User: My target is a DUF2642 domain-containing protein from Brevibacillus: MFRKELEEYIGFEVQIHVLQRIIYGILREVTNATVTVRILNGPDYSEYEDVEVPMLNISYVTIP

The starting minibinder is: MSRAERILEELRRLFLENEEVRKKVSPEKIEEVIEDFREMGERDPEALENLLNDLRSAVESGKPAPRIFLADGKGTEELQNIAAALAAKNQ

The two are predicted to dock like this:
Amino acid sequence: MFRKELEEYIGFEVQIHVLQRIIYGILREVTNATVTVRILNGPDYSEYEDVEVPMLNISYVTIP
Amino acid sequence: MSRAERILEELRRLFLENEEVRKKVSPEKIEEVIEDFREMGERDPEALENLLNDLRSAVESGKPAPRIFLADGKGTEELQNIAAALAAKNQ
């Protein structure tokens, strides 16, 4: 199952390919319905935003 | 020909023309993976194009192939085998 395999990579940098865009961040949480990615923001990347991505919107995920 | 079909043909060519892939993965398994990509490519041709580019970059750069997880889970193991074969001569 995609969820079980992806859970092993919590803490890793991931690229989430959704409809016509890529979300870059650190994998924080995987549930049955969502994948949560932490995106570093701000002028020095000291801030973060956690983004929940619905599973049904995901086409594929890569871990560089 | 549609955008998705052009990309699928490029992926098919990339896999079948690679000697290491042909040695390790049967043509039937290659076609199974290509068919798994078809549904994704019809919904999200940009994601499929990105996938093609990721695989081409691994072949051309000599870097290890990235780990790739398909959302539906079908063909993921076969795709990893293909990706590993694509990278084998460039490591």
């Amino acid at each position: 199952m995609f969820r079980k395999e992806l859970e092993e990579y919590i803490g890793f940098e991931v690229q989430i390919h959704v409809l016509q865009r890529i979300i870059y961040g650190i994998l924080r949480e995987v549930t049955n319905a969502t994948v949560t990615v932490r995106i570093l923001n701000g002028p020095d990347y000291s801030e973060y935003e956690d983004v929940e991505v619905p599973m049904l919107n995901i086409s594929y995920v890569t871990i560089p | 020909m549609s955008r998705a079909e052009r990309i699928l043909e490029e992926l098919r060519r990339l896999f079948l023309e690679n000697e290491e892939v042909r040695k390790k993965v049967s043509p039937e398994k290659i076609e199974e993976v290509i068919e798994d990509f078809r549904e994704m490519g019809e919904r999200d041709p940009e994601a499929l194009e990105n996938l093609l580019n990721d695989l081409r970059s691994a072949v051309e750069s000599g870097k290890p192939a990235p780990r790739i997880f398909l959302a539906d889970g079908k063909g993921t193991e076969e795709l990893q085998n293909i990706a590993a074969a694509l990278a084998a001569k460039n490591q």

How does it sit?

Reply: All structures and binding outcomes here are computed, not measured. The binder's strand and adjoining loop pair with a target strand: R67, F69 and A71 form backbone hydrogen bonds with target I63, V61 and S59. Binder M40, A47, L51, D54 and I68 surround target Y60, while binder D44 and E46 meet the target's L19–Q20 loop. This is our first template, the running best on which candidates are built.

User: Binder M40 rests on target S59 and Y60, E46 on target Q20, and A71 on target I58 and S59. Rank M40N/E46L/A71N against the template: which binds more strongly?

Reply: The template, by prediction. The candidate has no reliable placement, and the mutations' effects cannot be separated.

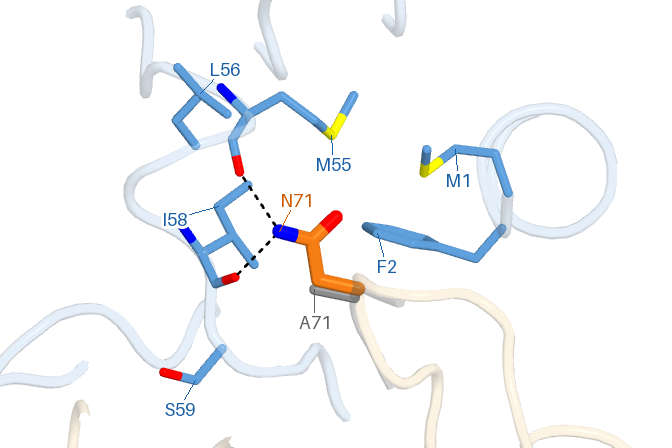
A71N (old side chain gray, new orange) near target F2, I58 and S59 (blue). In every panel, a dashed line is a polar contact in that particular model; the text goes by what most predictions agree on, which may be fewer bonds.

User: On the binder's strand, F69 lies against target F2, E5, Y9 and I63, while L70 only grazes the target. Should I expect F69V/L70S to leave binding intact?

Reply: No, expect a change for the worse. The binding mode is uncertain; valine may be too small to cover the ring's patch.

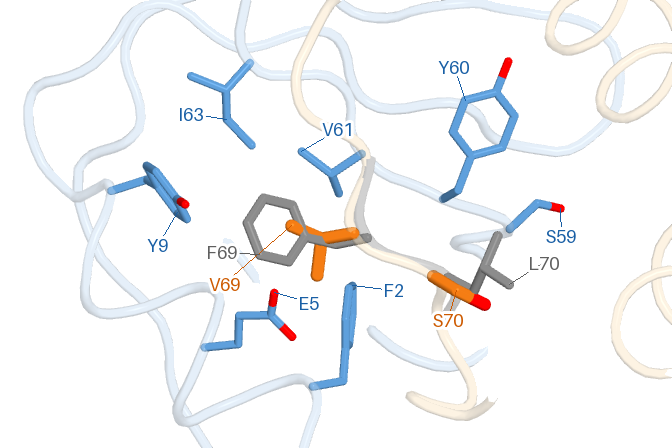
F69V/L70S with target F2, Y9 and Y60.

User: Binder N50 and L70 both brush target Y60. Give me a call on N50S/L70F: keep, cut or indifferent?

Reply: Cut; predicted binding worsens. No dependable pose emerges, and such light contacts don't explain the loss.

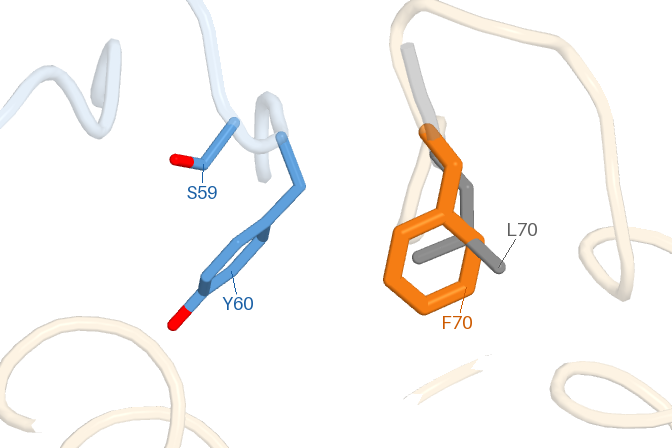
L70F beside target S59 and Y60.

User: Binder R67 hydrogen-bonds to target Y9, and R43 skims target L19. Is M40L/R43D/E46Q/R67F likely to be harmful?

Reply: Yes, it is predicted to harm binding. The pose is unresolved; removing two positive charges or reshaping position 40 might contribute.

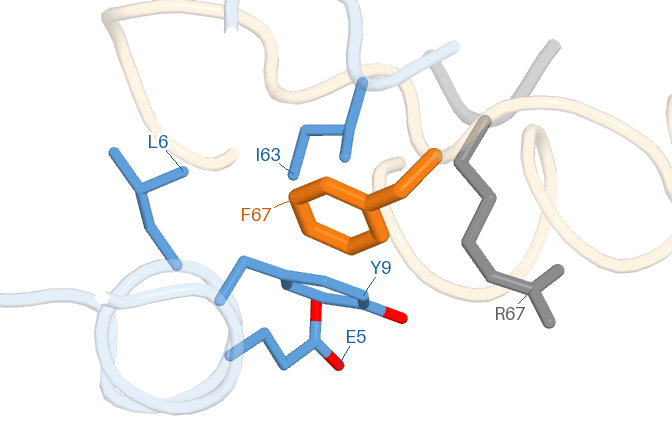
R67F near target E5, Y9 and I63.

User: Binder D44 hydrogen-bonds to target S59, and D54 to target Y60, which binder A47 and I68 also touch. What happens to affinity with D44N/A47T/D54P/I68V?

Reply: Predicted affinity falls, without a clear pose. Proline cannot make the aspartate's hydrogen bond and tends to break helices, making D54P one suspect.

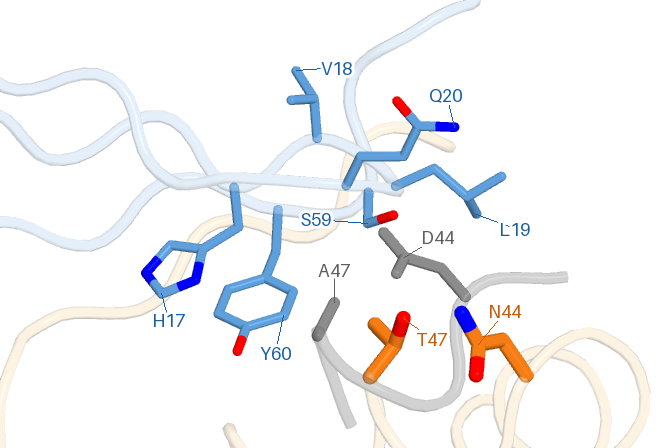
A47T/D44N with target L19, S59 and Y60.

User: D44N/D54E/T76S changes those same hydrogen-bonding residues, plus one grazing target E5. Does the candidate or the template bind more strongly?

Reply: The candidate is predicted stronger and becomes the template. N44 keeps the contacts with target L19 and S59 and adds a hydrogen bond to target V18's backbone, plausibly because an amide can donate where aspartate cannot. E54 still bonds to target Y60, and S76 stays peripheral. No mutation can be credited alone.

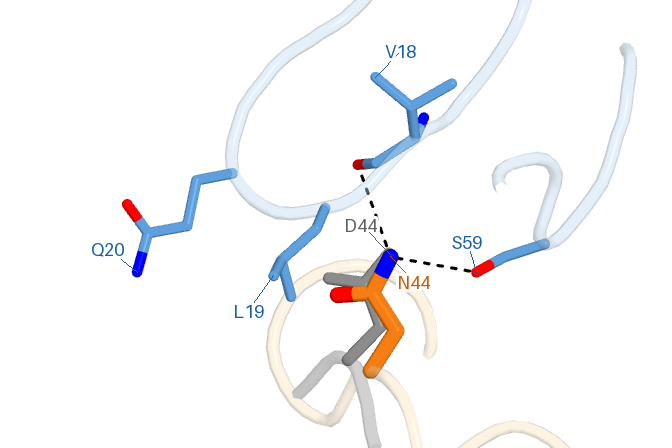
D44N beside target V18, L19 and S59.

User: Binder P45 has no lasting target contact, while F69 covers the patch around target Y9. Should P45L/F69Y leave binding intact, or change it?

Reply: Change it for the better, by prediction, so both carry forward. Y69 retains the ring's packing and adds a hydrogen bond to target Y9, and binder A71 now reaches target F2. The new hydroxyl is a plausible cause, though L45, still off the interface, could act through its helix.

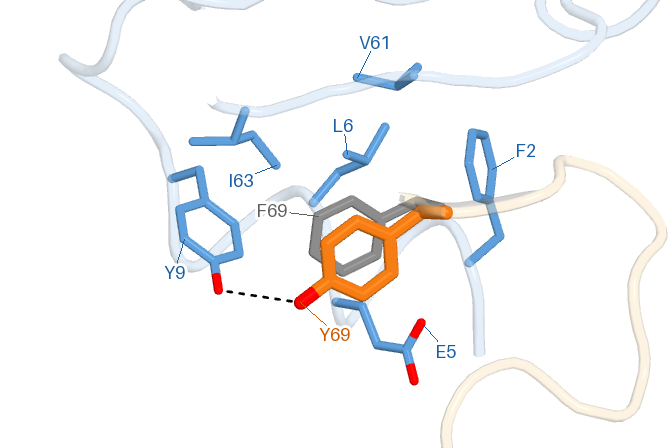
F69Y among target F2, E5, Y9 and I63.

User: Binder E54 now bonds to target H17 and Y60, while R67, I68 and A71 line the target's strand. Keep, cut or indifferent on E54D/R67A/I68K/A71Q?

Reply: Cut; predicted binding worsens greatly, with no trustworthy pose. A charge beside target Y60 or extra bulk at binder position 71 could disturb the pairing.

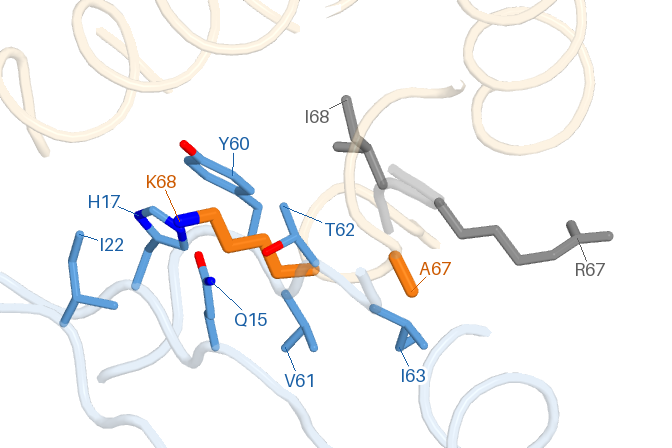
R67A/I68K laid onto the template's pose, near target Y60, T62 and I63.

User: Binder L51 leans on target Y60, and P66 lightly touches target T62 through P64. Is L51R/P66A/R67W/A71S likely to hurt binding?

Reply: Yes, severe harm is predicted. Its placement is uncertain, but arginine may be a poor substitute for leucine's nonpolar packing.

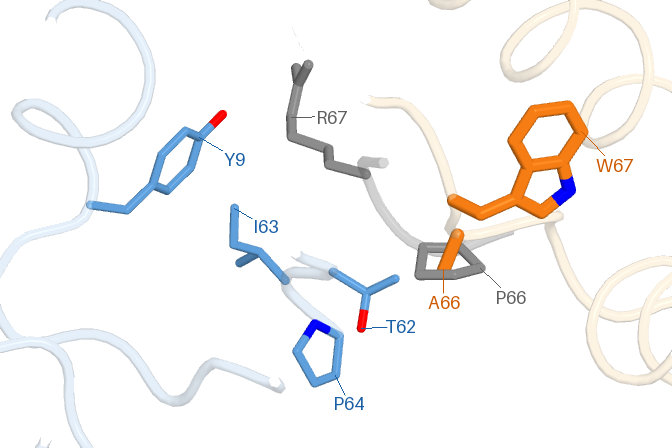
R67W/P66A overlaid on the template's pose, near target Y9, I63 and P64.

User: Binder M40 and A47 contact target Y60, and R43 brushes target L19 and L56. What does M40F/R43K/A47K do to affinity?

Reply: Computed affinity falls sharply. No convincing pose results; the larger side chains may crowd target Y60.

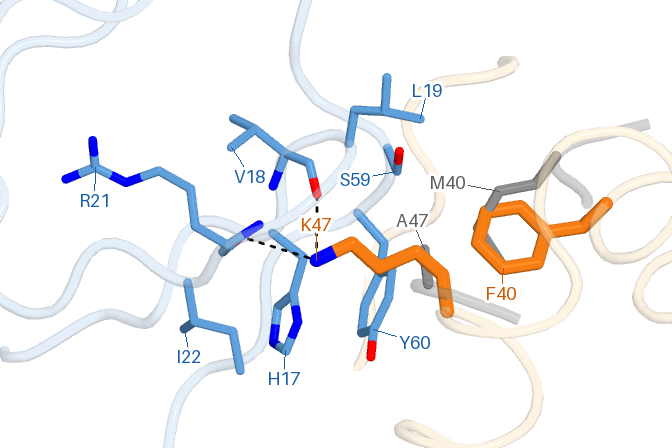
A47K/M40F with target H17, S59 and Y60.

User: P27E/F37L/Q80N/A85G alters helical positions with no persistent target contact. How does it rank against the template?

Reply: It is predicted stronger and becomes the template. The new residues also stay off the interface. Binder I68 shifts from target Y60 to T62, and binder R67 loses target Y9. These contacts don't explain the gain.

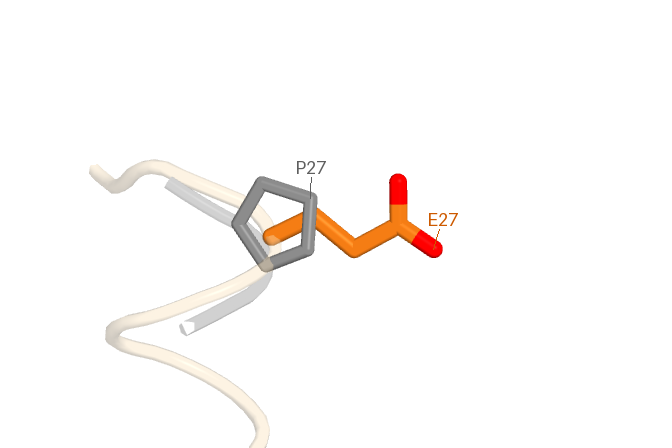
P27E, with no target residue close enough to draw.

User: Binder G75 sits in a loop without steady target contact. Should I expect G75H to change binding?

Reply: Yes, predicted binding improves, and H75 joins the template. It makes no steady contact either, but binder I68 regains target Y60, suggesting an indirect effect.

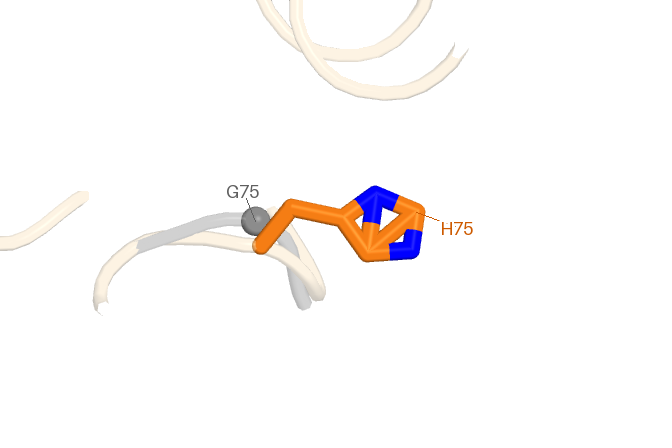
G75H, with no target residue within drawing range.

User: Binder A47 and E54 meet target Y60, and Y69 bonds to target Y9. What is your call on A47Y/E54L/P66D/Y69I?

Reply: Cut; modelled binding is far worse. With the pose unresolved, I can only suspect crowding at 47 and the lost hydrogen-bonding groups at 54 and 69.

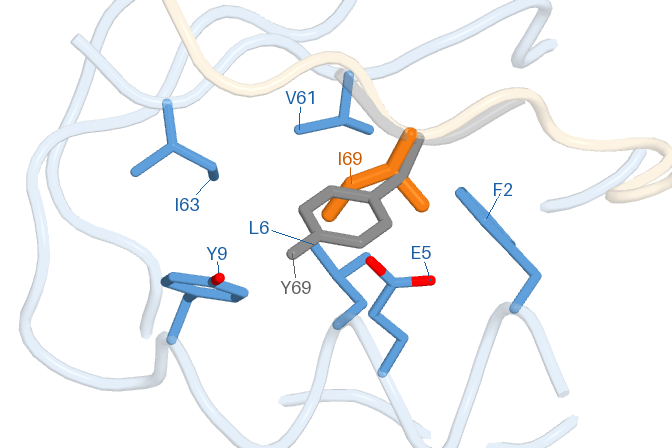
Y69I among target F2, Y9 and I63.

User: Binder E46, on a helix, touches target Q20 and hydrogen-bonds to its backbone. Is E46A likely to be harmful?

Reply: No, it is predicted to be about neutral, and the template keeps E46. Alanine loses both interactions, suggesting they add little, perhaps because water competes for that hydrogen bond.

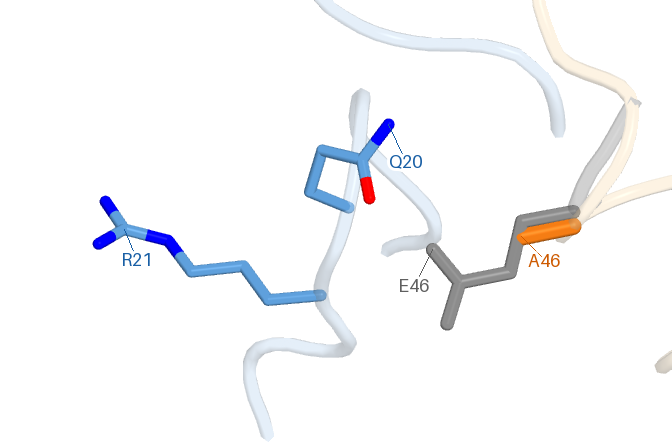
E46A near target Q20 and R21.

User: Binder R67 now rests on target I63 and M40 on target S59 and Y60, while P66 and L70 are marginal. What happens to affinity with M40Y/P66Y/R67V/L70V?

Reply: Expected affinity drops steeply, with no settled pose. A rigid ring may fit worse than flexible methionine at 40, though nothing isolates that mutation.

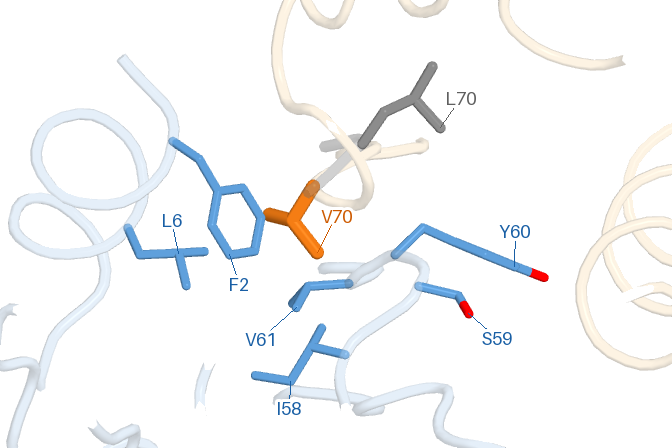
L70V laid onto the template's pose, near target F2, S59 and Y60.

User: Binder A47 faces target Y60, and A71 nestles against target F2, I58 and S59. Which binds more strongly, A47Y/A71F or the template?

Reply: The template, by a wide predicted margin. The candidate cannot be placed reliably; one or both sites probably lack room for a ring.

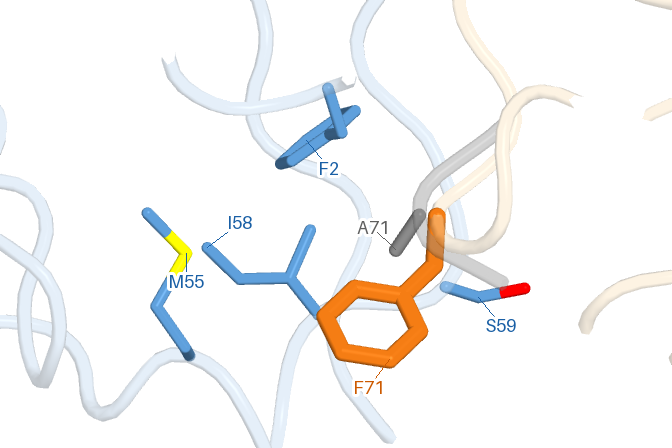
A71F beside target F2, M55, I58 and S59.

User: Binder R67 packs and pairs its backbone with target I63. Should R67K leave binding intact?

Reply: Yes, predicted binding is about the same, so R67 stays. Lysine preserves both interactions, as suits another long, positive side chain.

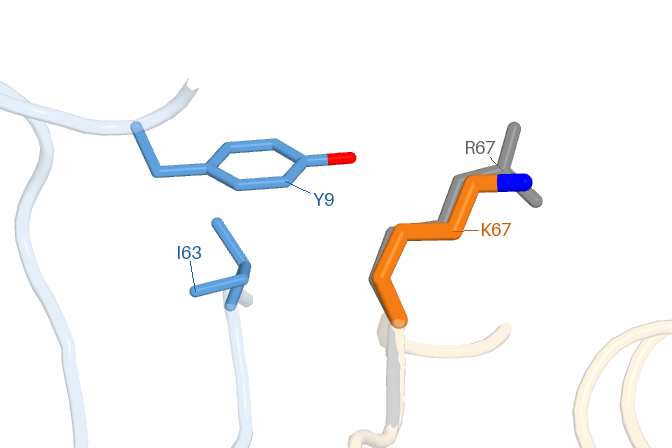
R67K with target Y9 and I63.

User: M40T/A47L/E54Y/Y69L changes three neighbours of target Y60 and the ring against target Y9. Keep, cut or indifferent?

Reply: Cut; computed binding is much worse, and the pose is unclear. Both patches change together, so either could be responsible.

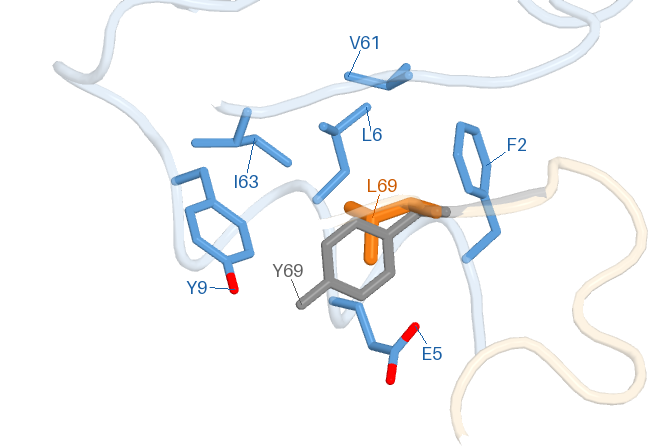
Y69L among target F2, E5, Y9 and I63.

User: Is A71L alone, at the loop position touching target F2, I58 and S59, likely to be harmful?

Reply: Yes, a large loss is predicted. Leucine keeps the backbone bond to target S59 and touches target F2 and M55, but no longer packs against target I58 or S59. The site apparently needs a small side chain to seat closely.

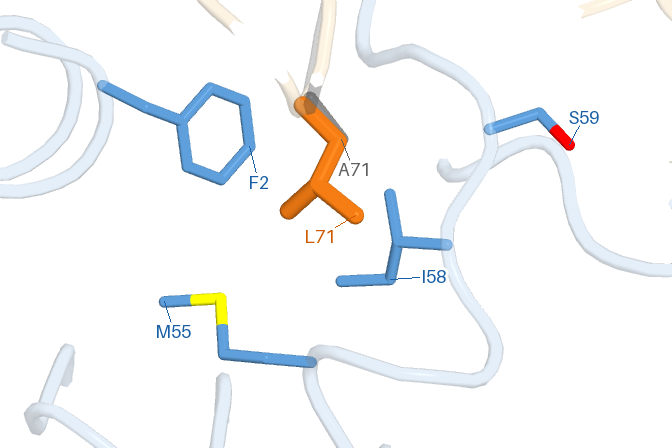
A71L near target F2, M55, I58 and S59.

User: Which design comes out best, and what does this target want?

Reply: The best carries P27E/F37L/D44N/P45L/D54E/F69Y/G75H/T76S/Q80N/A85G and is predicted to bind far better than the start: MSRAERILEELRRLFLENEEVRKKVSEEKIEEVIEDLREMGERNLEALENLLNELRSAVESGKPAPRIYLADGKHSEELNNIAAGLAAKNQ

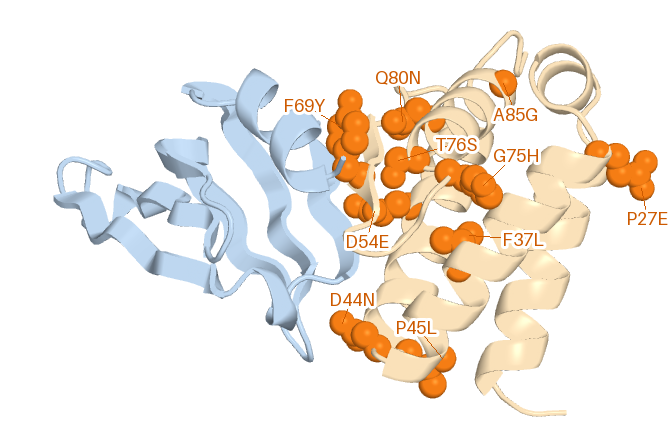
The final complex, with the target pale blue, the binder pale orange and mutated side chains as orange spheres.

The predictions favor backbone pairing from binder positions 67, 69 and 71 to target I63, V61 and S59. Position 71 prefers alanine, with leucine the clearest warning against bulk. Position 69 appears to want an aromatic ring, with tyrosine also bonding to target Y9. Arginine or lysine serves at 67.

Around target Y60, they favor nonpolar M40, L51 and I68, small A47 and hydrogen-bonding E54, with N44's amide bridging target V18 and S59. Those preferences, like the one at 69, rest on combined mutations and are less certain. Binder E46 looks dispensable, while positions off the interface can still matter. The predictions argue against enlarging 47 or 71, replacing M40 or L70, or removing the ring at 69.